Interviewer: Which surface of the bacterial DNA mismatch repair protein MutS does this nanobody cover?

Designer: A mostly helical face and a neighbouring strand and loops, where hydrophobic side chains lie among charged ones. All structures and binding changes here are computed predictions, not experimental observations.

Interviewer: The target sequence is: MTPTSRNSESDSDAVEHEVEPVLDLHTFRPSEVADLVTEYLRACRARGFTTVELIHGKGSGALARTVHATLSRLDTVESFELGHGPRGGWGRTRVRLRN

The starting binder is: EVQLVESGGGLVQPGGSLRLSCAASGRTVSTYSMAWFRQAPGQEREFVAGIRVSDGSTLYADSVRGRFTNSRDNSKNTLYLQMNSLRAEDTAVYYCAATEISLLRFLGSSQLFFYWGQGTLVTVSS

Folding the sequences together gives this model.
Amino acid sequence: MTPTSRNSESDSDAVEHEVEPVLDLHTFRPSEVADLVTEYLRACRARGFTTVELIHGKGSGALARTVHATLSRLDTVESFELGHGPRGGWGRTRVRLRN
Amino acid sequence: EVQLVESGGGLVQPGGSLRLSCAASGRTVSTYSMAWFRQAPGQEREFVAGIRVSDGSTLYADSVRGRFTNSRDNSKNTLYLQMNSLRAEDTAVYYCAATEISLLRFLGSSQLFFYWGQGTLVTVSS
């Protein structure tokens, strides 16, 4: 019998607490997205985060293009890239913030 | 970090009133907006009322407009929710929340709030 109870209590403190901020943009009107992303990234930067994920979906691509156009204009943004890999490609953009 | 502590919950009869308080401490200078959310058993958390700290502008959910008043005491860093004409459907755990976001029209979305209190239970029952 392997020791099963030792690993379950608080040994996960390095795993979940440092999850980067994630904002799901699907519930907002497209006309709101540029202002929302701008303000959200400013708030995340003020809290000391350097990486943020924005969920915009795959759809027609219109929301993603709005997000990327907004990110391109922001001097607080160092770089961004469309998310891929094991997260399933849910139409996410990963943003790196300048500090 | 910002710490939020709610108080004032309790048992009250329909038609009655309660006043909730939320004391904020810590790095409150970066708190630009505060809000109340509530969660009834088996329900998703819902927005109740929000306030922008800089000018006191408020936003209310339609379900509470006219019955609840959100206000803030700047000198004490304390947010209040005066709840009047209480109904059974107002029964919930009420959470105070705070954010660095100042755009009032976005305060209805819980994912935009970074700091949360532990909640205070309000029960409206005869």

With each chain numbered sequentially, not by antibody convention, what does arginine in place of the binder's Leu112 do?

Designer: Predicted binding is much weaker. Leu112, in CDR3, the loop that supplies most of the interface, nestles among the target's Leu23, Phe28, Leu36 and Tyr40. The variant has no reliable bound arrangement, probably because burying a charge in that hydrophobic patch is costly.

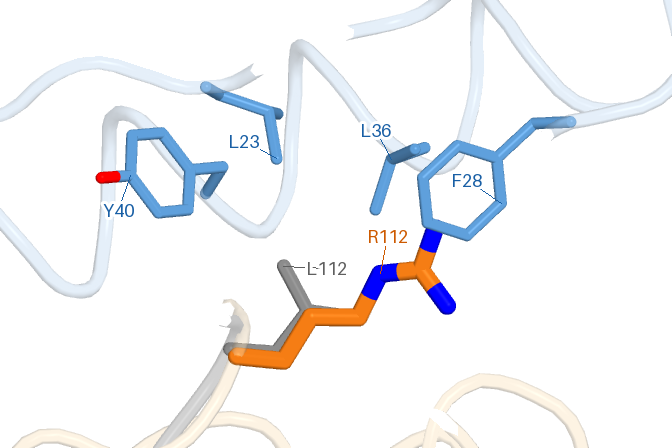
Arginine (orange) in place of Leu112 (gray), overlaid on the earlier pose, with target Leu23, Phe28, Leu36 and Tyr40 (blue). Only one of the repeated predictions is pictured each time, with dashes for its possible hydrogen bonds; the text counts only contacts that most of the models share.

Interviewer: And alanine in place of Phe106, in the same loop?

Designer: It is predicted to be tolerated, with no clear gain, so the starting design remains the incumbent. The ring touches the target's Phe28, Glu32 and Leu36, while alanine reaches only Phe28. The binder shifts, losing Glu100's backbone hydrogen bond to target Arg42 and bringing its Arg105 near the similarly charged target Arg29. A new contact between binder Leu103 and target Glu32 may partly compensate.

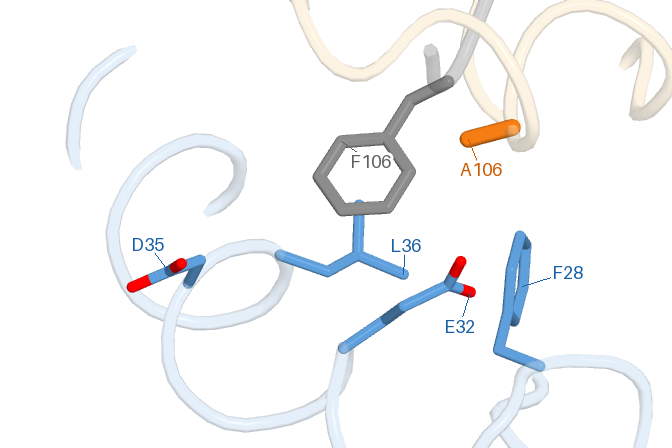
Alanine in place of Phe106, with target Phe28, Glu32, Asp35 and Leu36.

Interviewer: What about glycine in place of Ser109?

Designer: That mutation is expected to reduce affinity. Serine rests against the target's Phe28, whereas glycine makes no lasting contact. The lost contact, or extra flexibility in CDR3, could be responsible.

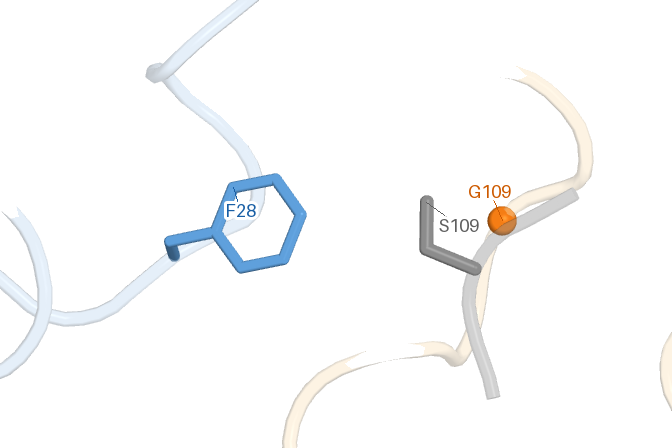
Glycine in place of Ser109, beside target Phe28.

Interviewer: Suppose the binder has glycine in place of Tyr32, glutamate in place of Leu112 and leucine in place of Phe114.

Designer: The combination is predicted to be very damaging, and no dependable complex emerges. In the incumbent, Tyr32 of CDR1 meets target Arg42, and Phe114 lies against target Tyr40, Ala43, Cys44 and Arg47. A charge in Leu112's hydrophobic site is again suspect, but the effects cannot be separated.

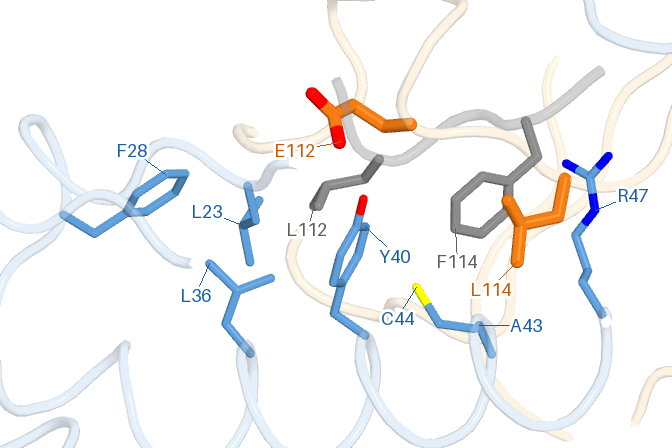
Leucine in place of Phe114 and glutamate in place of Leu112, with target Leu23, Leu36, Tyr40 and Arg47.

Interviewer: How about tryptophan in place of Ser109, tyrosine in place of Gln111 and phenylalanine in place of Leu112?

Designer: This variant is expected to be a far weaker binder, and its placement is uncertain. Gln111 normally touches target Leu23 and hydrogen-bonds to the backbone of target Asp24. Three larger aromatic side chains may crowd the area around that strand and target Phe28.

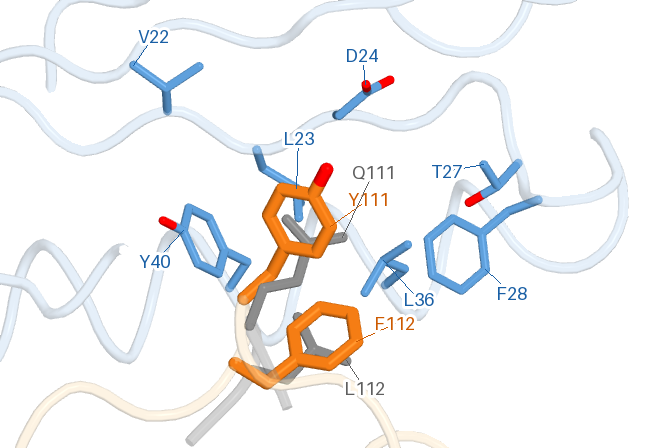
Tyrosine in place of Gln111 and phenylalanine in place of Leu112, with target Leu23, Asp24, Phe28 and Tyr40.

Interviewer: And threonine in place of Glu100, valine in place of Ile101 and phenylalanine in place of Tyr115?

Designer: Predicted binding is stronger, and this variant becomes the incumbent. Thr100 keeps the backbone hydrogen bond to target Arg42, adds one to target Ala43's backbone and trades contact with Arg47 for Ala46. Val101 retains target Glu39 but loses Tyr40, and Phe115 still meets target Arg47. Elsewhere, binder Phe114 gains target Phe49, while binder Phe106 exchanges target Phe28 for Asp35. Threonine's short, hydroxyl-bearing side chain may suit the helix, though no mutation can be credited alone.

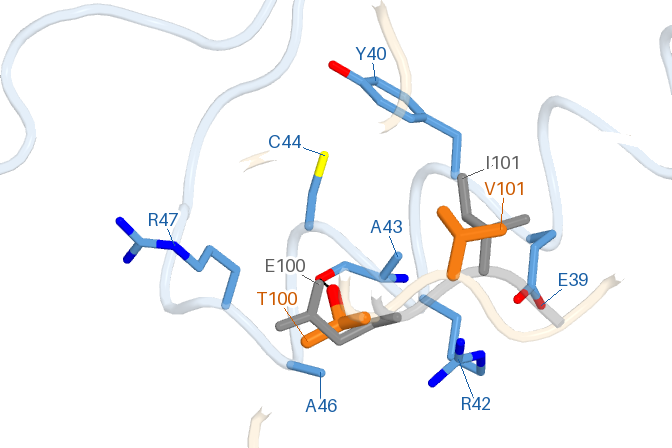
Threonine in place of Glu100 and valine in place of Ile101, with target Glu39, Arg42, Ala43 and Ala46.

Interviewer: What follows from leucine in place of Tyr32, glycine in place of Gln111 and tyrosine in place of Phe115?

Designer: Together they are predicted to be very harmful, leaving no trustworthy pose. Tyr32 only grazes target Arg42, and tyrosine at binder position 115 reaches target Arg47 in the starting design. That makes losing Gln111's hold on target Leu23 and Asp24 a plausible, unproven cause.

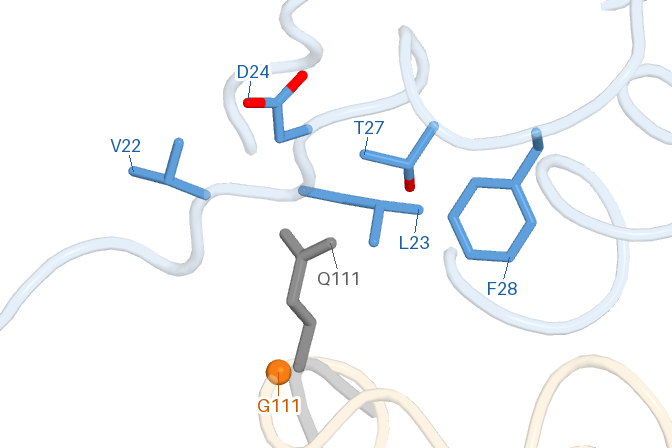
Glycine in place of Gln111, with target Leu23, Asp24 and Thr27.

Interviewer: Consider isoleucine in place of Thr100, methionine in place of Phe106 and isoleucine in place of Leu112.

Designer: These are expected to reduce affinity sharply, and the new contacts are uncertain. Isoleucine lacks Thr100's hydroxyl near target Ala43, and methionine lacks the ring lying on target Glu32, Asp35 and Leu36. Ile112 branches closer to the backbone than leucine, so shape may matter alongside hydrophobicity.

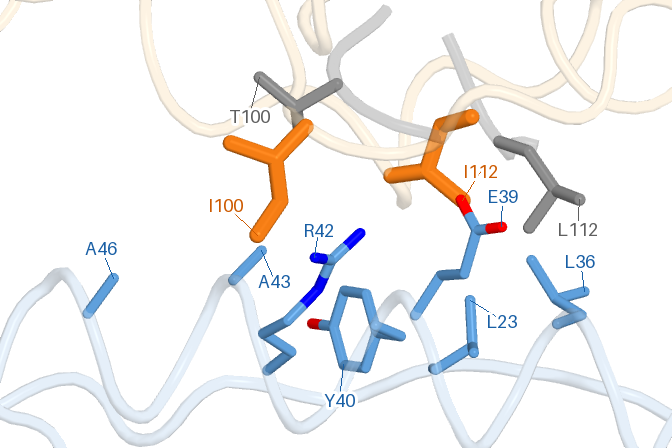
Isoleucine in place of both Thr100 and Leu112, with target Leu23, Leu36, Tyr40 and Ala43.

Interviewer: What of histidine in place of Tyr32, asparagine in place of Ser102 and histidine in place of Arg105?

Designer: Predicted binding is far weaker. His32 still just brushes target Arg42, and Asn102 keeps only the backbone part of serine's hydrogen bonding to target Glu39. His105, shorter and mostly neutral, loses the salt bridge to target Asp35. The binder shifts, gaining contacts with target Leu36 and Phe28 but pulling its Thr100 away from target Ala43 and Ala46.

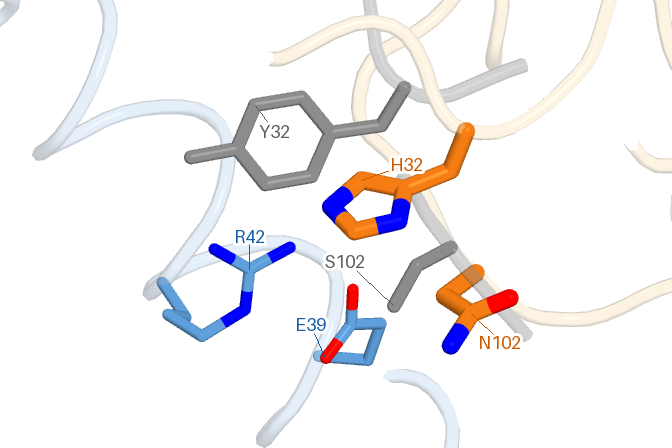
Asparagine in place of Ser102 and histidine in place of Tyr32, with target Glu39 and Arg42.

Interviewer: And asparagine in place of Ser102 alone?

Designer: It is predicted to be helpful and joins the incumbent. The backbone hydrogen bond to target Glu39 stays, serine's side-chain bond goes, and the binder's framework Glu1 gains a salt bridge with target Arg47. The local contacts do not explain the gain. The result does suggest that the previous variant's loss involves one or both histidines.

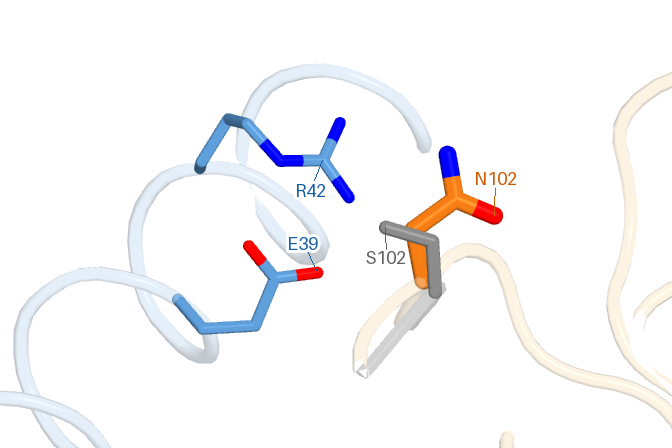
Asparagine in place of Ser102, with target Glu39 and Arg42.

Interviewer: How does the binder fare with asparagine in place of both Val101 and Leu103, plus valine in place of Phe115?

Designer: It is expected to be a much weaker binder, without a convincing docked position. Val101 only skims the helix, but Leu103 leans on target Glu39 and Phe115 on target Arg47. Polar or smaller replacements may cover those residues' carbon chains poorly.

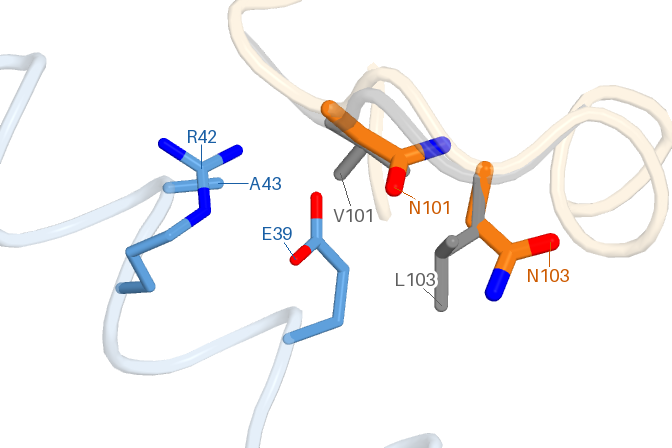
Asparagine in place of Val101 and Leu103, overlaid on the earlier pose, with target Glu39, Arg42 and Ala43.

Interviewer: What does valine in place of Phe114 do?

Designer: This mutation is predicted to be severely damaging. The ring spans the target's Tyr40, Ala43, Cys44, Arg47 and Phe49. With valine, which is probably too small to fill that site, the binder cannot be placed reliably.

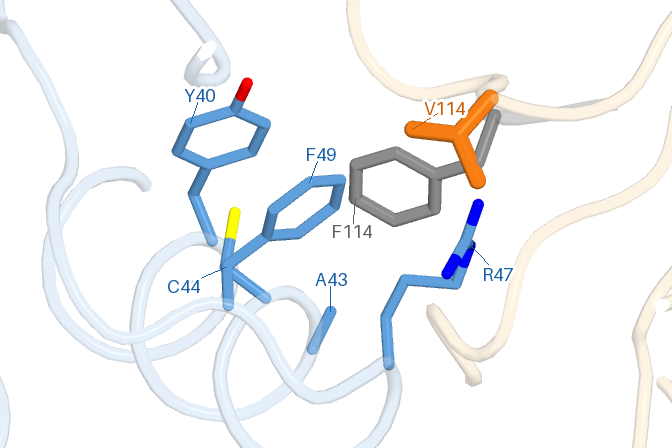
Valine in place of Phe114, overlaid on the earlier pose, with target Tyr40, Cys44, Arg47 and Phe49.

Interviewer: And glycine in place of both Leu103 and Phe106, with phenylalanine in place of Leu112?

Designer: Predicted binding is much weaker, with no settled pose. The glycines remove side chains that cover target Glu32, Asp35, Leu36 and Glu39, and may loosen the loop. Phenylalanine may also fit poorly between target Leu23, Leu36 and Tyr40.

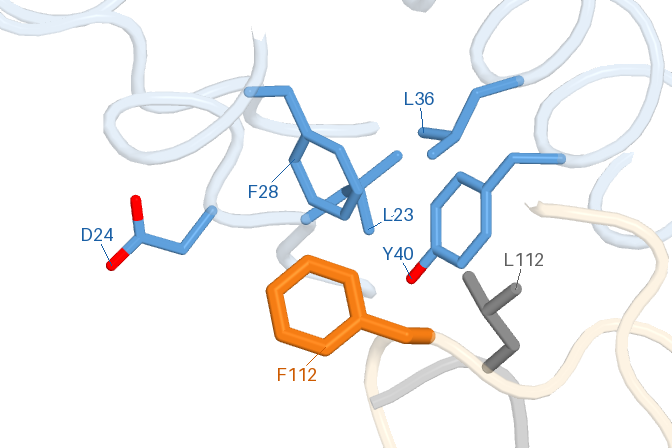
Phenylalanine in place of Leu112, with target Leu23, Phe28, Leu36 and Tyr40.

Interviewer: Take leucine in place of Val101, isoleucine in place of Leu103 and leucine in place of Phe106.

Designer: The set is expected to reduce affinity greatly. Leu101 gains fuller contact with target Glu39, Ile103 hardly reaches it, and Leu106 sits on target Phe28 and Leu36. Binder Arg105 gains a salt bridge to target Glu32, but binder Thr100 loses its hydrogen bonds to target Arg42 and Ala43. That loss may outweigh the gains.

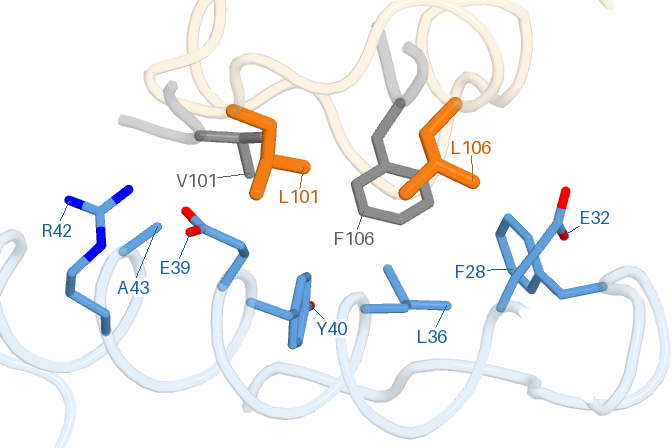
Leucine in place of Phe106 and Val101, with target Phe28, Glu32, Leu36 and Glu39.

Interviewer: What about leucine in place of Phe114 by itself?

Designer: It is predicted to be very harmful, and no credible complex results. Like valine, leucine is hydrophobic, so the site between target Tyr40 and Phe49 seems to need a ring's size or flatness too.

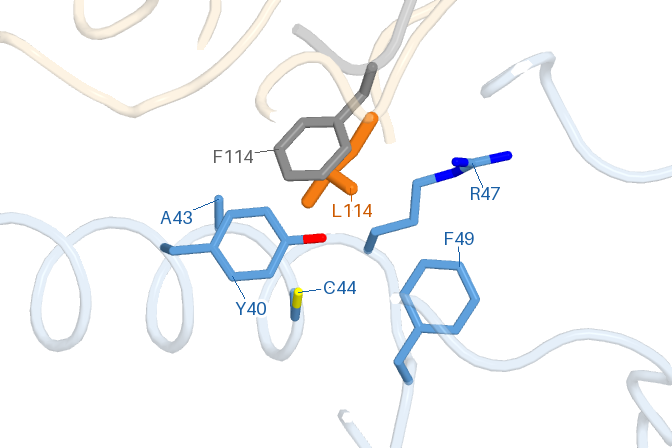
Leucine in place of Phe114, with target Tyr40, Cys44, Arg47 and Phe49.

Interviewer: How about threonine in place of Val101, aspartate in place of Asn102 and leucine in place of Ser109?

Designer: This variant is expected to be a far weaker binder. Thr101 gains a hydrogen bond to target Glu39, but Asp102 loses the backbone bond to it, perhaps through charge repulsion. Leu109 still touches target Phe28, while binder Gln111 releases target Asp24 and binder Glu1 loses its salt bridge.

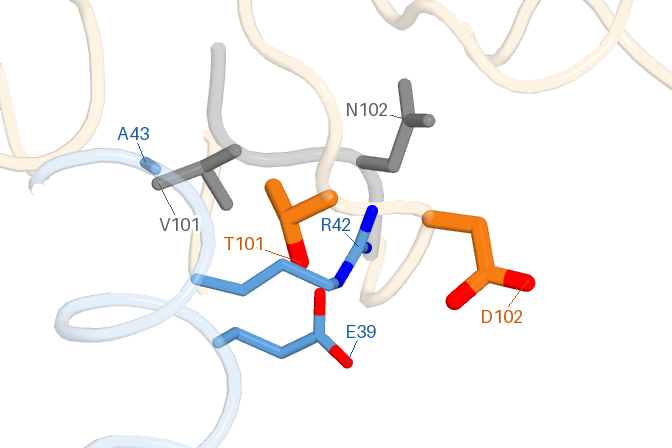
Threonine in place of Val101 and aspartate in place of Asn102, with target Glu39, Arg42 and Ala43.

Interviewer: And glutamine in place of Asn102, leucine in place of Ser109 and tyrosine in place of Phe115?

Designer: Predicted binding is weaker. Leu109 and Tyr115 preserve contact with target Phe28 and Arg47, but Gln102 loses the backbone bond to target Glu39. The binder's Leu103 and Phe106 gain contacts, yet its Thr100 hydrogen bonds and Glu1 salt bridge disappear. Evidently the bond to Glu39 can be lost even without added negative charge.

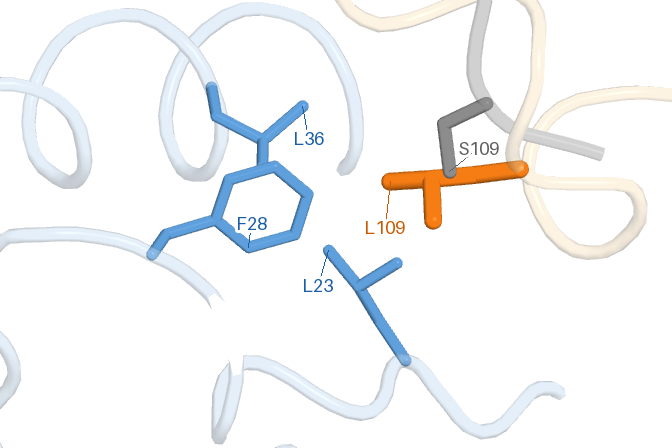
Leucine in place of Ser109, with target Leu23, Phe28 and Leu36.

Interviewer: Which design comes out best overall?

Designer: The incumbent, with threonine in place of Glu100, valine in place of Ile101, asparagine in place of Ser102 and phenylalanine in place of Tyr115. Its predicted binding is stronger than the starting design's, and its interface is confidently modelled.

Its sequence is: EVQLVESGGGLVQPGGSLRLSCAASGRTVSTYSMAWFRQAPGQEREFVAGIRVSDGSTLYADSVRGRFTNSRDNSKNTLYLQMNSLRAEDTAVYYCAATTVNLLRFLGSSQLFFFWGQGTLVTVSS

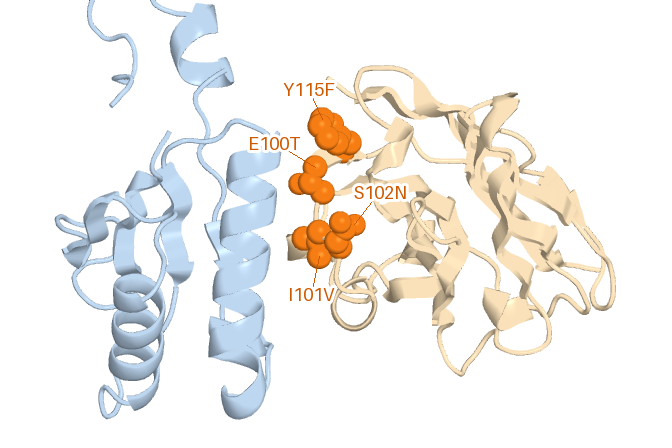
The final complex, with the target pale blue, the binder pale orange and the changed side chains as orange spheres.

Interviewer: So what does this target want from a binder?

Designer: The predictions favor hydrophobic anchors in CDR3: leucine at 112 against target Leu23, Leu36 and Tyr40, and an aromatic ring at 114 between target Tyr40 and Phe49. They prefer asparagine to serine at binder position 102, and serine to glycine at 109. Less directly, combined mutations support a short hydrogen-bonding residue at 100 by target Arg42 and Ala43, arginine at 105 opposite target Asp35, and glutamine at 111 against target Asp24's backbone. The ring at binder position 106 appears dispensable, at least in the starting design. The predictions argue against a charge at 112, smaller aliphatic side chains at 114, and combinations that disrupt the loop's hydrogen bonds to the target.